A leucine on one strand of HPr kinase from Aquisalinus sat at the heart of this binding site, with two helices of an 82-residue minibinder laid against it. The structures and outcomes that follow all came from computer prediction, and none was measured in a laboratory.

The target, possibly one domain of the protein: MGSGDRAPIRGTLNHASVVALAIDQDGPLAGVMIEGASGSGKSDLVLRLIEACPWQRTLLVADDSALVSVEGDRIIARPPGTIEGEIEIRGIGIATVPFRDMVRLRAIVRLSSNIRRMPDPETASPAGAGGHALPVLTIDPFQLSAPAKLRYGVRSIVAGHLPAGRQDKPLN

The starting binder: NRRDDEERTFRLQLRLLRRLAEDIPNLSLREADRGLRVARLVRNQARREGSSDEQMRELDEAYEQARRAYEEVRRRSERENQ

A model of the two together, with the target as the first chain:
């Protein structure tokens, strides 16, 4: 038996939830790091993203805390805990959802109820990302459309477009 | 702001270390080993980022609890292999 579980565990702990988001029927899952304090709607949004996934391929990676590292030229997120697939849902308790143990991050989502109609492009580098930046989407998690907006925004990012109005072509 | 961010980071780290210590006794040796390695990584992060002596004392206590839990799992595994 190989010792893959004994490979170096690397990363910096971040206060964030991470999903491996399906953005199409059969392509790679896109890692989304959702920032926000406890009680800000992170876990509800994660659950809604999983439940609303048209292909039933969206998976939890980390609830409320995640390890972030650079592996090669990619930013990787992993869960820090030992219990797989559990997410704490305020008012309900612990739920078990489909999960995976790592994902390449493609976007950061920040939660806010104050959304500009046409936001300026934004990037950020999470702790542990070695200064490498990711596009930032700001989402109001309490809007009914939040999962759809998030999935569309990440799909646009992966296709090479920034999630804002018309602008110059991004370098990635 | 920064002070609030540092306090939130400390609380996140402490919660995680305590949860690892609670989980480890019920894990296989391989899973317990992973848990302890994560605990060490988190404690090292706190030290590297300049956590206060008081914070480090609490984090070190939680880490030590995880380490003791791991040692118990290791000893159990050795008895089962006799």
């Amino acid at each position: 038996m190989g010792s893959g579980d004994r490979a170096p565990i690397r990363g910096t702990l971040n206060h964030a939830s991470v999903v491996a988001l399906a953005i199409d029927q059969d392509g790679p899952l896109a890692g989304v790091m959702i920032e926000g304090a406890s009680g800000s709607g992170k876990s509800d949004l994660v659950l809604r993203l999983i439940e609303a996934c048209p292909w039933q391929r969206t998976l939890l990676v980390a609830d409320d805390s995640a390890l972030v590292s650079v592996e090669g030229d990619r930013i990787i997120a992993r869960p820090p805990g030992t219990i797989e697939g559990e997410i704490e849902i305020r008012g309900i308790g612990i739920a078990t959802v489909p999960f995976r143990d790592m994902v390449r991050l493609r976007a950061i989502v920040r939660l806010s109820s104050n959304i500009r109609r046409m936001p300026d492009p934004e990037t950020a580098s999470p702790a542990g990302a070695g200064g490498h930046a990711l596009p930032v989407l700001t989402i109001d998690p309490f809007q009914l459309s939040a999962p759809a907006k998030l999935r569309y925004g990440v799909r646009s990012i992966v296709a090479g477009h920034l999630p804002a109005g018309r602008q110059d072509k991004p370098l990635n | 702001n920064r002070r609030d961010d540092e306090e939130r980071t400390f609380r996140l780290q402490l919660r995680l270390l305590r949860r690892l210590a609670e989980d480890i006794p019920n894990l296989s040796l391989r899973e317990a080993d992973r848990g302890l390695r994560v605990a060490r990584l988190v404690r090292n992060q706190a030290r590297r980022e300049g956590s206060s002596d008081e914070q480090m004392r609490e984090l070190d206590e939680a880490y030590e609890q995880a380490r003791r839990a791991y040692e118990e799992v290791r000893r159990r595994s050795e008895r089962e292999n006799q």

That leucine was the target's Leu13. The binder's first helix met it through Leu12 and Leu16, while the second ran past the target's Ile9, Arg10 and Thr12. Each candidate was made from the incumbent, the best design up to that point, and compared with it.

## Candidate 1: position 19

We began with Arg19 to Lys, on the binder's first helix, where the arginine had no steady target contact. The variant was predicted to bind more strongly than the starting design and became the incumbent. Lysine kept the positive charge but found no steady partner either, so the contacts left the gain unexplained.

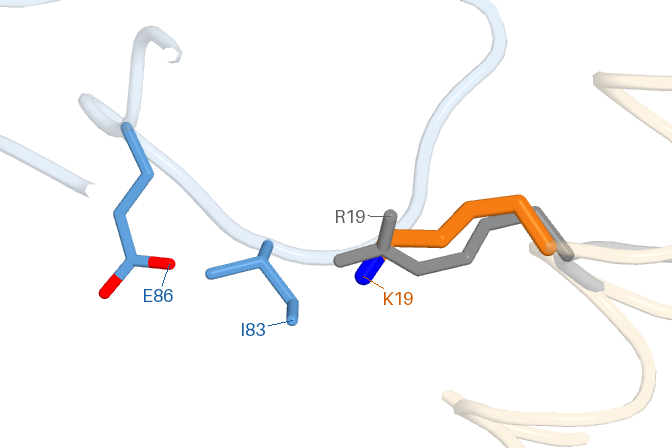
Arg19 to Lys near target Ile83 and Glu86, with the old side chain gray, the new one orange and target residues blue. Only one of the repeated predictions is pictured each time, with dashes for its possible hydrogen bonds; the text goes by what most predictions agree on, which may be fewer bonds.

## Candidate 2: position 12

Next came Leu12 to Phe, replacing a first-helix leucine that rested on the target's Leu13, His15 and Ser65. The predicted result was a large loss. The ring kept those neighbors and reached Asn14, and binder Arg15 gained a hydrogen bond to target Ser38. But on the second helix, Arg34 lost its hydrogen bond to the target's Gly81 backbone, and Gln45 left Thr12. Perhaps the extra bulk unsettled that helix's fit.

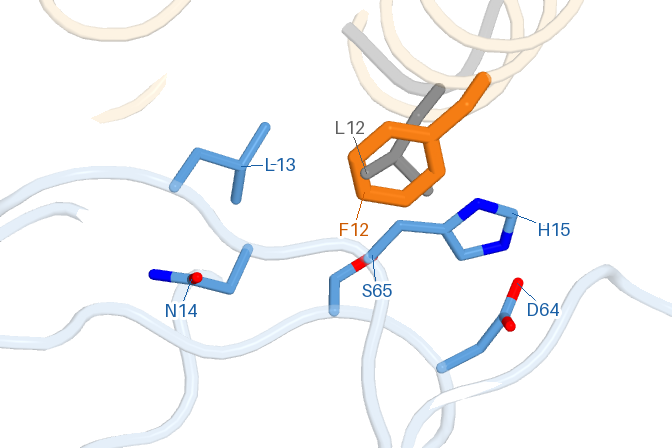
Leu12 to Phe beside target Leu13, Asn14, His15, Asp64 and Ser65.

## Candidate 3: positions 8 and 37

This candidate paired Arg8 to Leu with Arg37 to Ile. Arg8, on the first helix, had no steady partner. Arg37, on the second, lay against target Ile9 and hydrogen-bonded to the Ala7 backbone, close to the like charge of Arg6. Afterward, the target was expected to be bound far worse, and the binder could not be placed with confidence. Isoleucine cannot make that side-chain hydrogen bond, but either mutation could have been responsible.

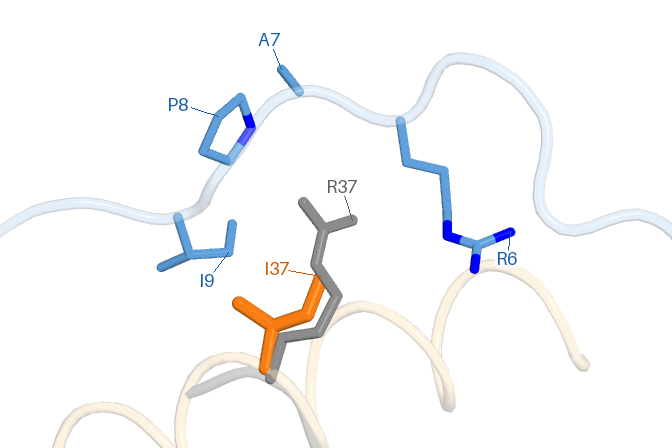
Arg37 to Ile, laid onto the earlier pose, with target Arg6, Ala7, Pro8 and Ile9.

## Candidate 4: positions 12 and 16

Here Leu12 to Phe came with Leu16 to Phe, one helical turn along. Leu12 had touched the target's Leu13, His15 and Ser65, and Leu16 its Leu13 and Pro80. The pair was predicted to bind more strongly, and both were carried forward.

Phe12 again added Asn14, while Phe16 added Ser65. Binder Glu31 settled against target Thr82, and binder Asp23 left Ile83. Since Phe12 alone had fared badly, the second ring made the difference, perhaps by letting both cover the surface around Leu13 together. Phe16 was never tried alone.

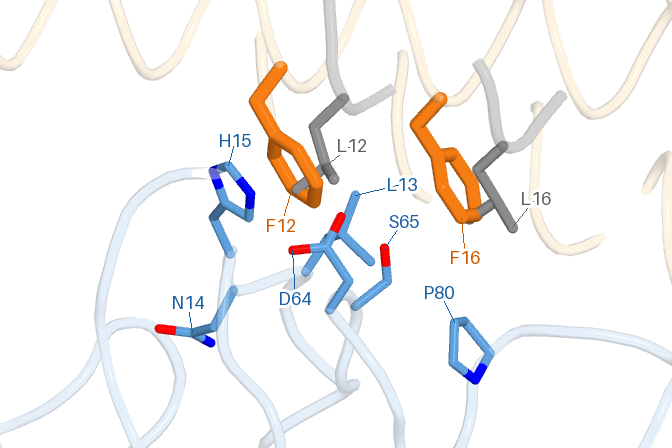
Leu12 to Phe and Leu16 to Phe with target Leu13, Asn14, His15, Asp64, Ser65 and Pro80.

## Candidate 5: position 12

Phe12 to Ile replaced the ring lying across the target's Leu13, Asn14, His15 and Ser65. The computed verdict was a large loss, with no reliable binding arrangement. Isoleucine is shorter and branches next to the backbone, so it probably could not cover the same patch. Hydrophobicity alone seemed insufficient.

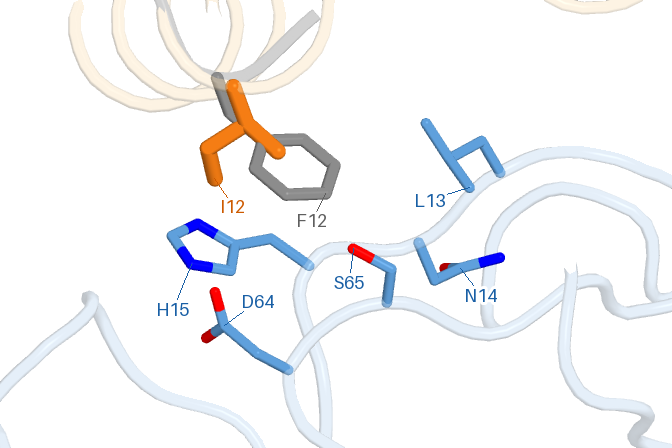
Phe12 to Ile, laid onto the earlier pose, with target Leu13, Asn14, His15, Asp64 and Ser65.

## Candidate 6: positions 23 and 37

We then saw Asp23 to His with Arg37 to Gln. Asp23, on the first helix, by now had no steady contact, while Arg37 rested on target Ile9. The target was predicted to be bound better, and this became the incumbent.

His23 packed against target Ile83, and Gln37 stayed on Ile9. A ring plausibly suited a hydrophobic neighbor better than a carboxylate did, and glutamine removed a positive charge near target Arg6. Neither mutation was tested separately.

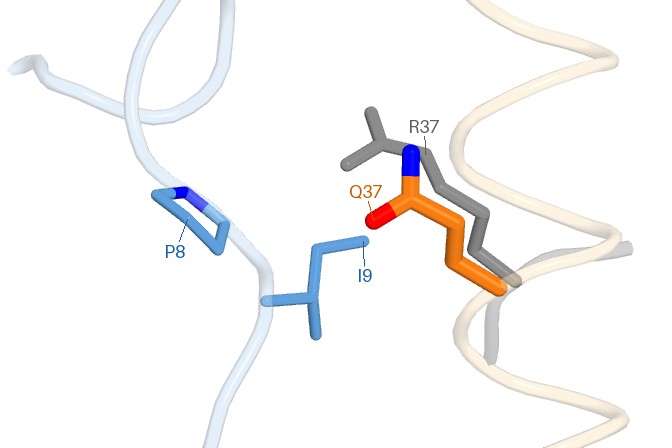
Arg37 to Gln beside target Pro8 and Ile9.

## Candidate 7: positions 35 and 41

Gly35 to Asp and Leu41 to Ile both fell on the second helix. The glycine had just grazed target Thr82, and the leucine lay on Ile9 and Arg10. This variant was expected to bind far more weakly, and its placement became uncertain. Either a new charge or altered branching might have disturbed the fit.

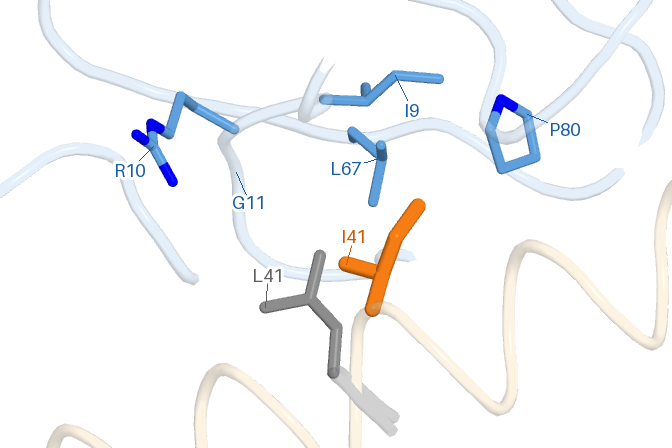
Leu41 to Ile with target Ile9, Arg10, Gly11, Leu67 and Pro80.

## Candidate 8: positions 4 and 9

Asp4 to Glu and Thr9 to Gln changed first-helix residues that had no steady target contact. The prediction was essentially no change, and the incumbent stayed. Glu4 remained unengaged and Gln9 only brushed target Leu13, presumably too lightly to matter.

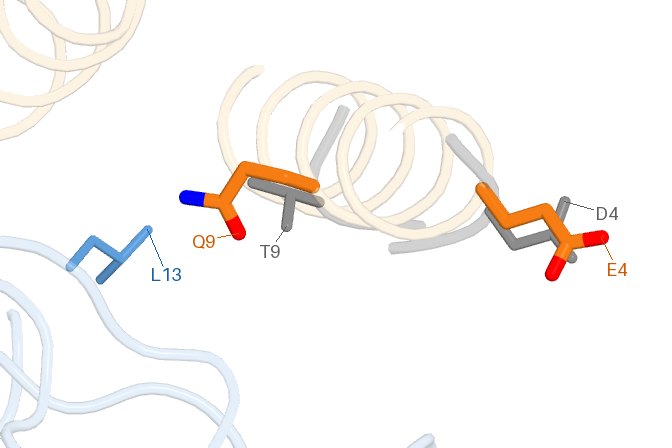
Thr9 to Gln and Asp4 to Glu, with target Leu13.

## Candidate 9: positions 35 and 53

Gly35 to Asp, at the edge of target Thr82, was combined with Asp53 to Pro, at a third-helix position without steady contacts. The target was predicted to be bound far worse. The binder shifted, Asp35 skimmed the target's Gly81 and Thr82, and binder Arg34 came against Gly81. Pro53 stayed clear. The shift suggested that aspartate was hard to accommodate, though the proline could have contributed.

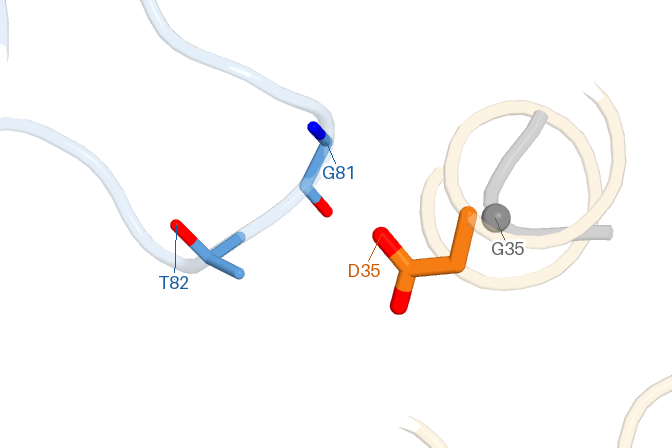
Gly35 to Asp beside target Gly81 and Thr82.

## Candidate 10: positions 35 and 63

Now Gly35 to Asp accompanied Tyr63 to Phe. The glycine had lightly touched target Thr82, and the third-helix tyrosine had no steady partner. Binding was predicted to be much weaker.

Asp35 packed on Thr82 and hydrogen-bonded to its side chain and backbone, while Phe63 stayed unengaged. Binder Gln13 gained a hydrogen bond to the target's Leu13 backbone, and Arg34 met Gly81. However, binder Gln45 lost both its packing and its hydrogen bond with Leu13, and Arg15 lost its bond to Ser38. The new contacts apparently failed to repay what was displaced.

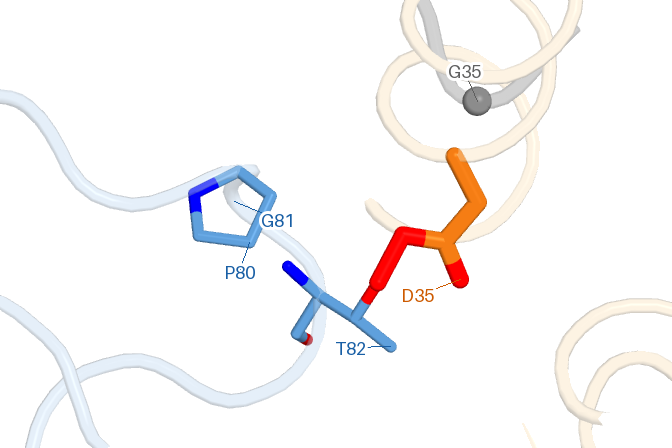
Gly35 to Asp with target Pro80, Gly81 and Thr82.

## Candidate 11: positions 22 and 41

Glu22 to Arg reversed a first-helix charge with no steady partner, while Leu41 to Ile changed the residue on target Ile9 and Arg10. The computed result was a draw, so neither was kept. Ile41 held the same contacts, Arg22 found none, and binder His23 gained a hydrogen bond to the target's Thr82 backbone. Isoleucine thus looked tolerable, pointing to Asp35 as the trouble in candidate 7.

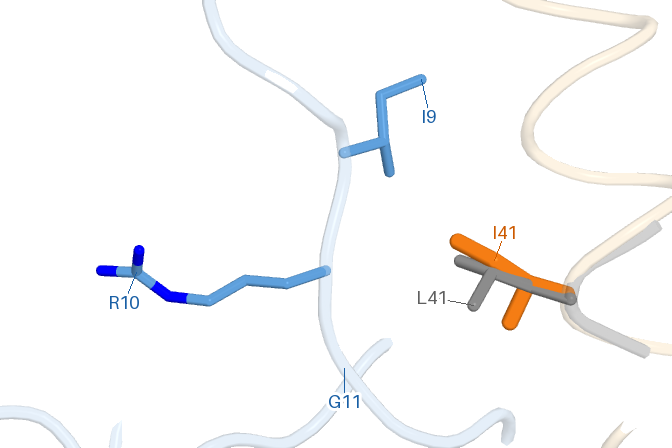
Leu41 to Ile beside target Ile9, Arg10 and Gly11.

## Candidate 12: positions 4 and 35

Asp4 to Glu, at a position without steady contacts, was joined by Gly35 to Asp, next to target Thr82. The target was expected to be bound far worse, and no dependable pose emerged. Glu4 had appeared harmless in candidate 8, so suspicion again fell on the aspartate.

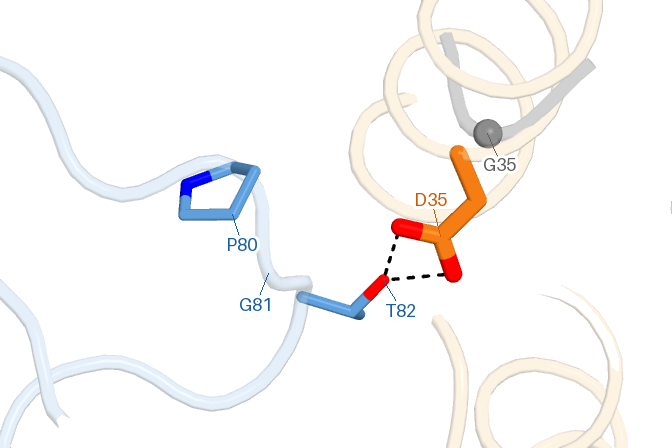
Gly35 to Asp near target Pro80, Gly81 and Thr82.

## Candidate 13: positions 16 and 27

Phe16 to Tyr came with Leu27 to Pro. The phenylalanine had packed against the target's Leu13, Ser65 and Pro80, while the leucine, in the loop after the first helix, grazed Thr82. The variant was predicted to bind far more weakly and could not be confidently positioned. Tyrosine may have buried a hydroxyl in a largely nonpolar spot, or proline may have distorted the loop.

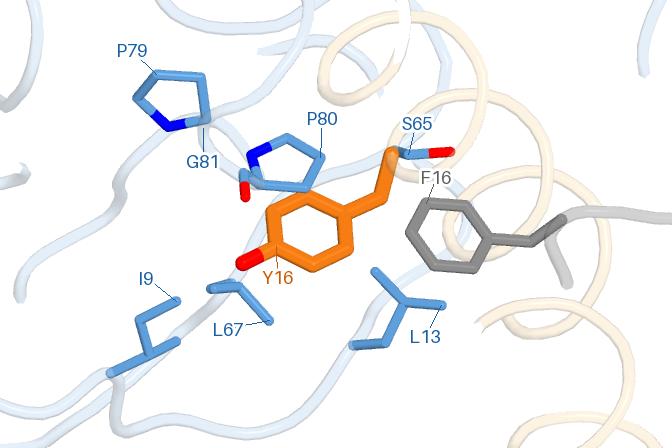
Phe16 to Tyr, laid onto the earlier pose, with target residues including Leu13, Ser65 and Pro80.

## Candidate 14: position 44

Asn44 to Asp changed a second-helix residue with no steady target contact. Predicted binding was about level, and the incumbent remained. The aspartate made no steady contact either, so its charge probably just faced solvent.

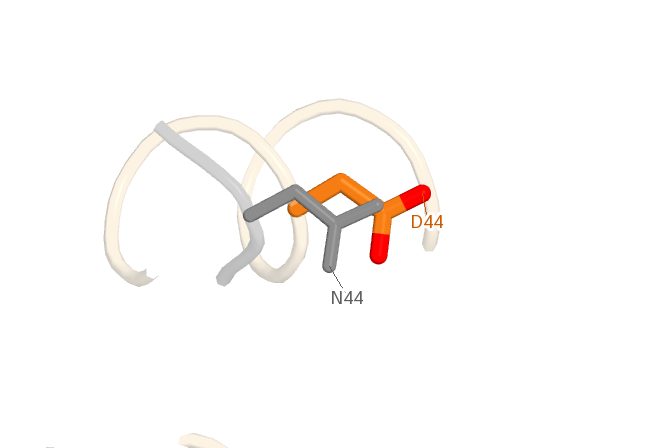
Asn44 to Asp, with no target residue close enough to draw.

## Candidate 15: position 35

Gly35 to Asp was then tried alone, replacing the glycine that brushed target Thr82. The target was predicted to be bound far worse, with no trustworthy placement of the binder. This mutation was therefore sufficient for the loss. Glycine likely allowed a close approach to the Thr82 loop, where aspartate added bulk and a charge costly to shield from water.

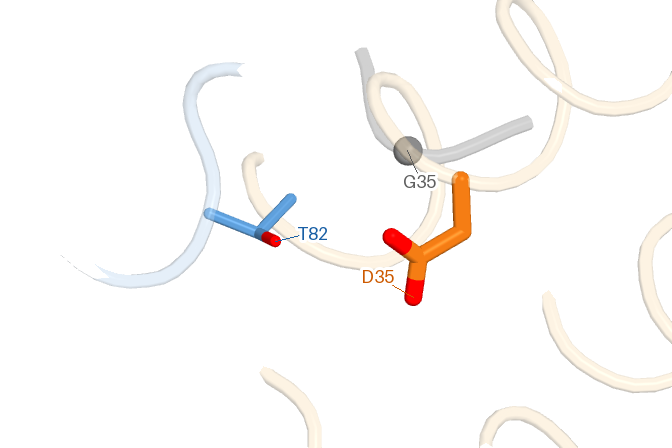
Gly35 to Asp, laid onto the earlier pose, beside target Thr82.

## Candidate 16: positions 30 and 34

Arg30 to Leu and Arg34 to Pro changed the second helix, where Arg30 had grazed target Asp5 and Arg34 had rested on Ile9. The computed outcome was a large loss, without a convincing complex. Proline lacks the backbone hydrogen a helix needs and may have bent this one, though losing the charge near Asp5 could also have mattered.

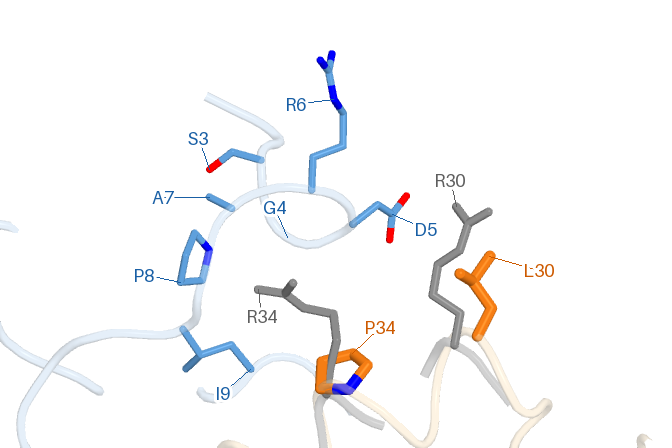
Arg34 to Pro and Arg30 to Leu, laid onto the earlier pose, with target Ser3 through Ile9.

## What the target asked for

The best design was candidate 6, carrying Lys19, Phe12, Phe16, His23 and Gln37. It was predicted to bind far better than the start, with a confidently modelled interface.

Its sequence: NRRDDEERTFRFQLRFLRKLAEHIPNLSLREADRGLQVARLVRNQARREGSSDEQMRELDEAYEQARRAYEEVRRRSERENQ

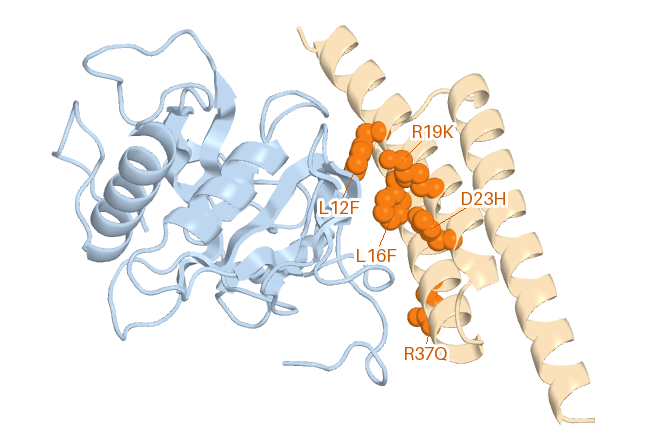
The final complex, with the target pale blue, the binder pale orange and side chains changed from the start as orange spheres.

The predictions favored phenylalanines together at binder positions 12 and 16, covering the target's Leu13 and Ser65 and extending to His15 and Pro80. Beside them, binder Arg15 formed a salt bridge with Asp64 and a hydrogen bond to Ser38. Histidine at 23, against target Ile83, was favored jointly with neutral glutamine at 37, against Ile9.

On the binder's second helix, Arg34 also lay on target Ile9, Val38 on Ile9 and Pro80, and Val42 on Leu13. Position 41 accepted leucine or isoleucine against Ile9 and Arg10, while Gln45 packed on Thr12 and Leu13 and hydrogen-bonded to the Leu13 backbone. Arg15, the valines and Gln45 were never varied, so their roles rested on modelled contacts alone.

The predictions argued against aspartate in place of Gly35, isoleucine at 12, and Phe12 without Phe16. They also disfavored Leu8 with Ile37, Tyr16 with Pro27, and Leu30 with Pro34, though only as pairs. Overall, they favored close, mostly nonpolar packing around the target's Leu13 and Ile9, with room left beside Thr82.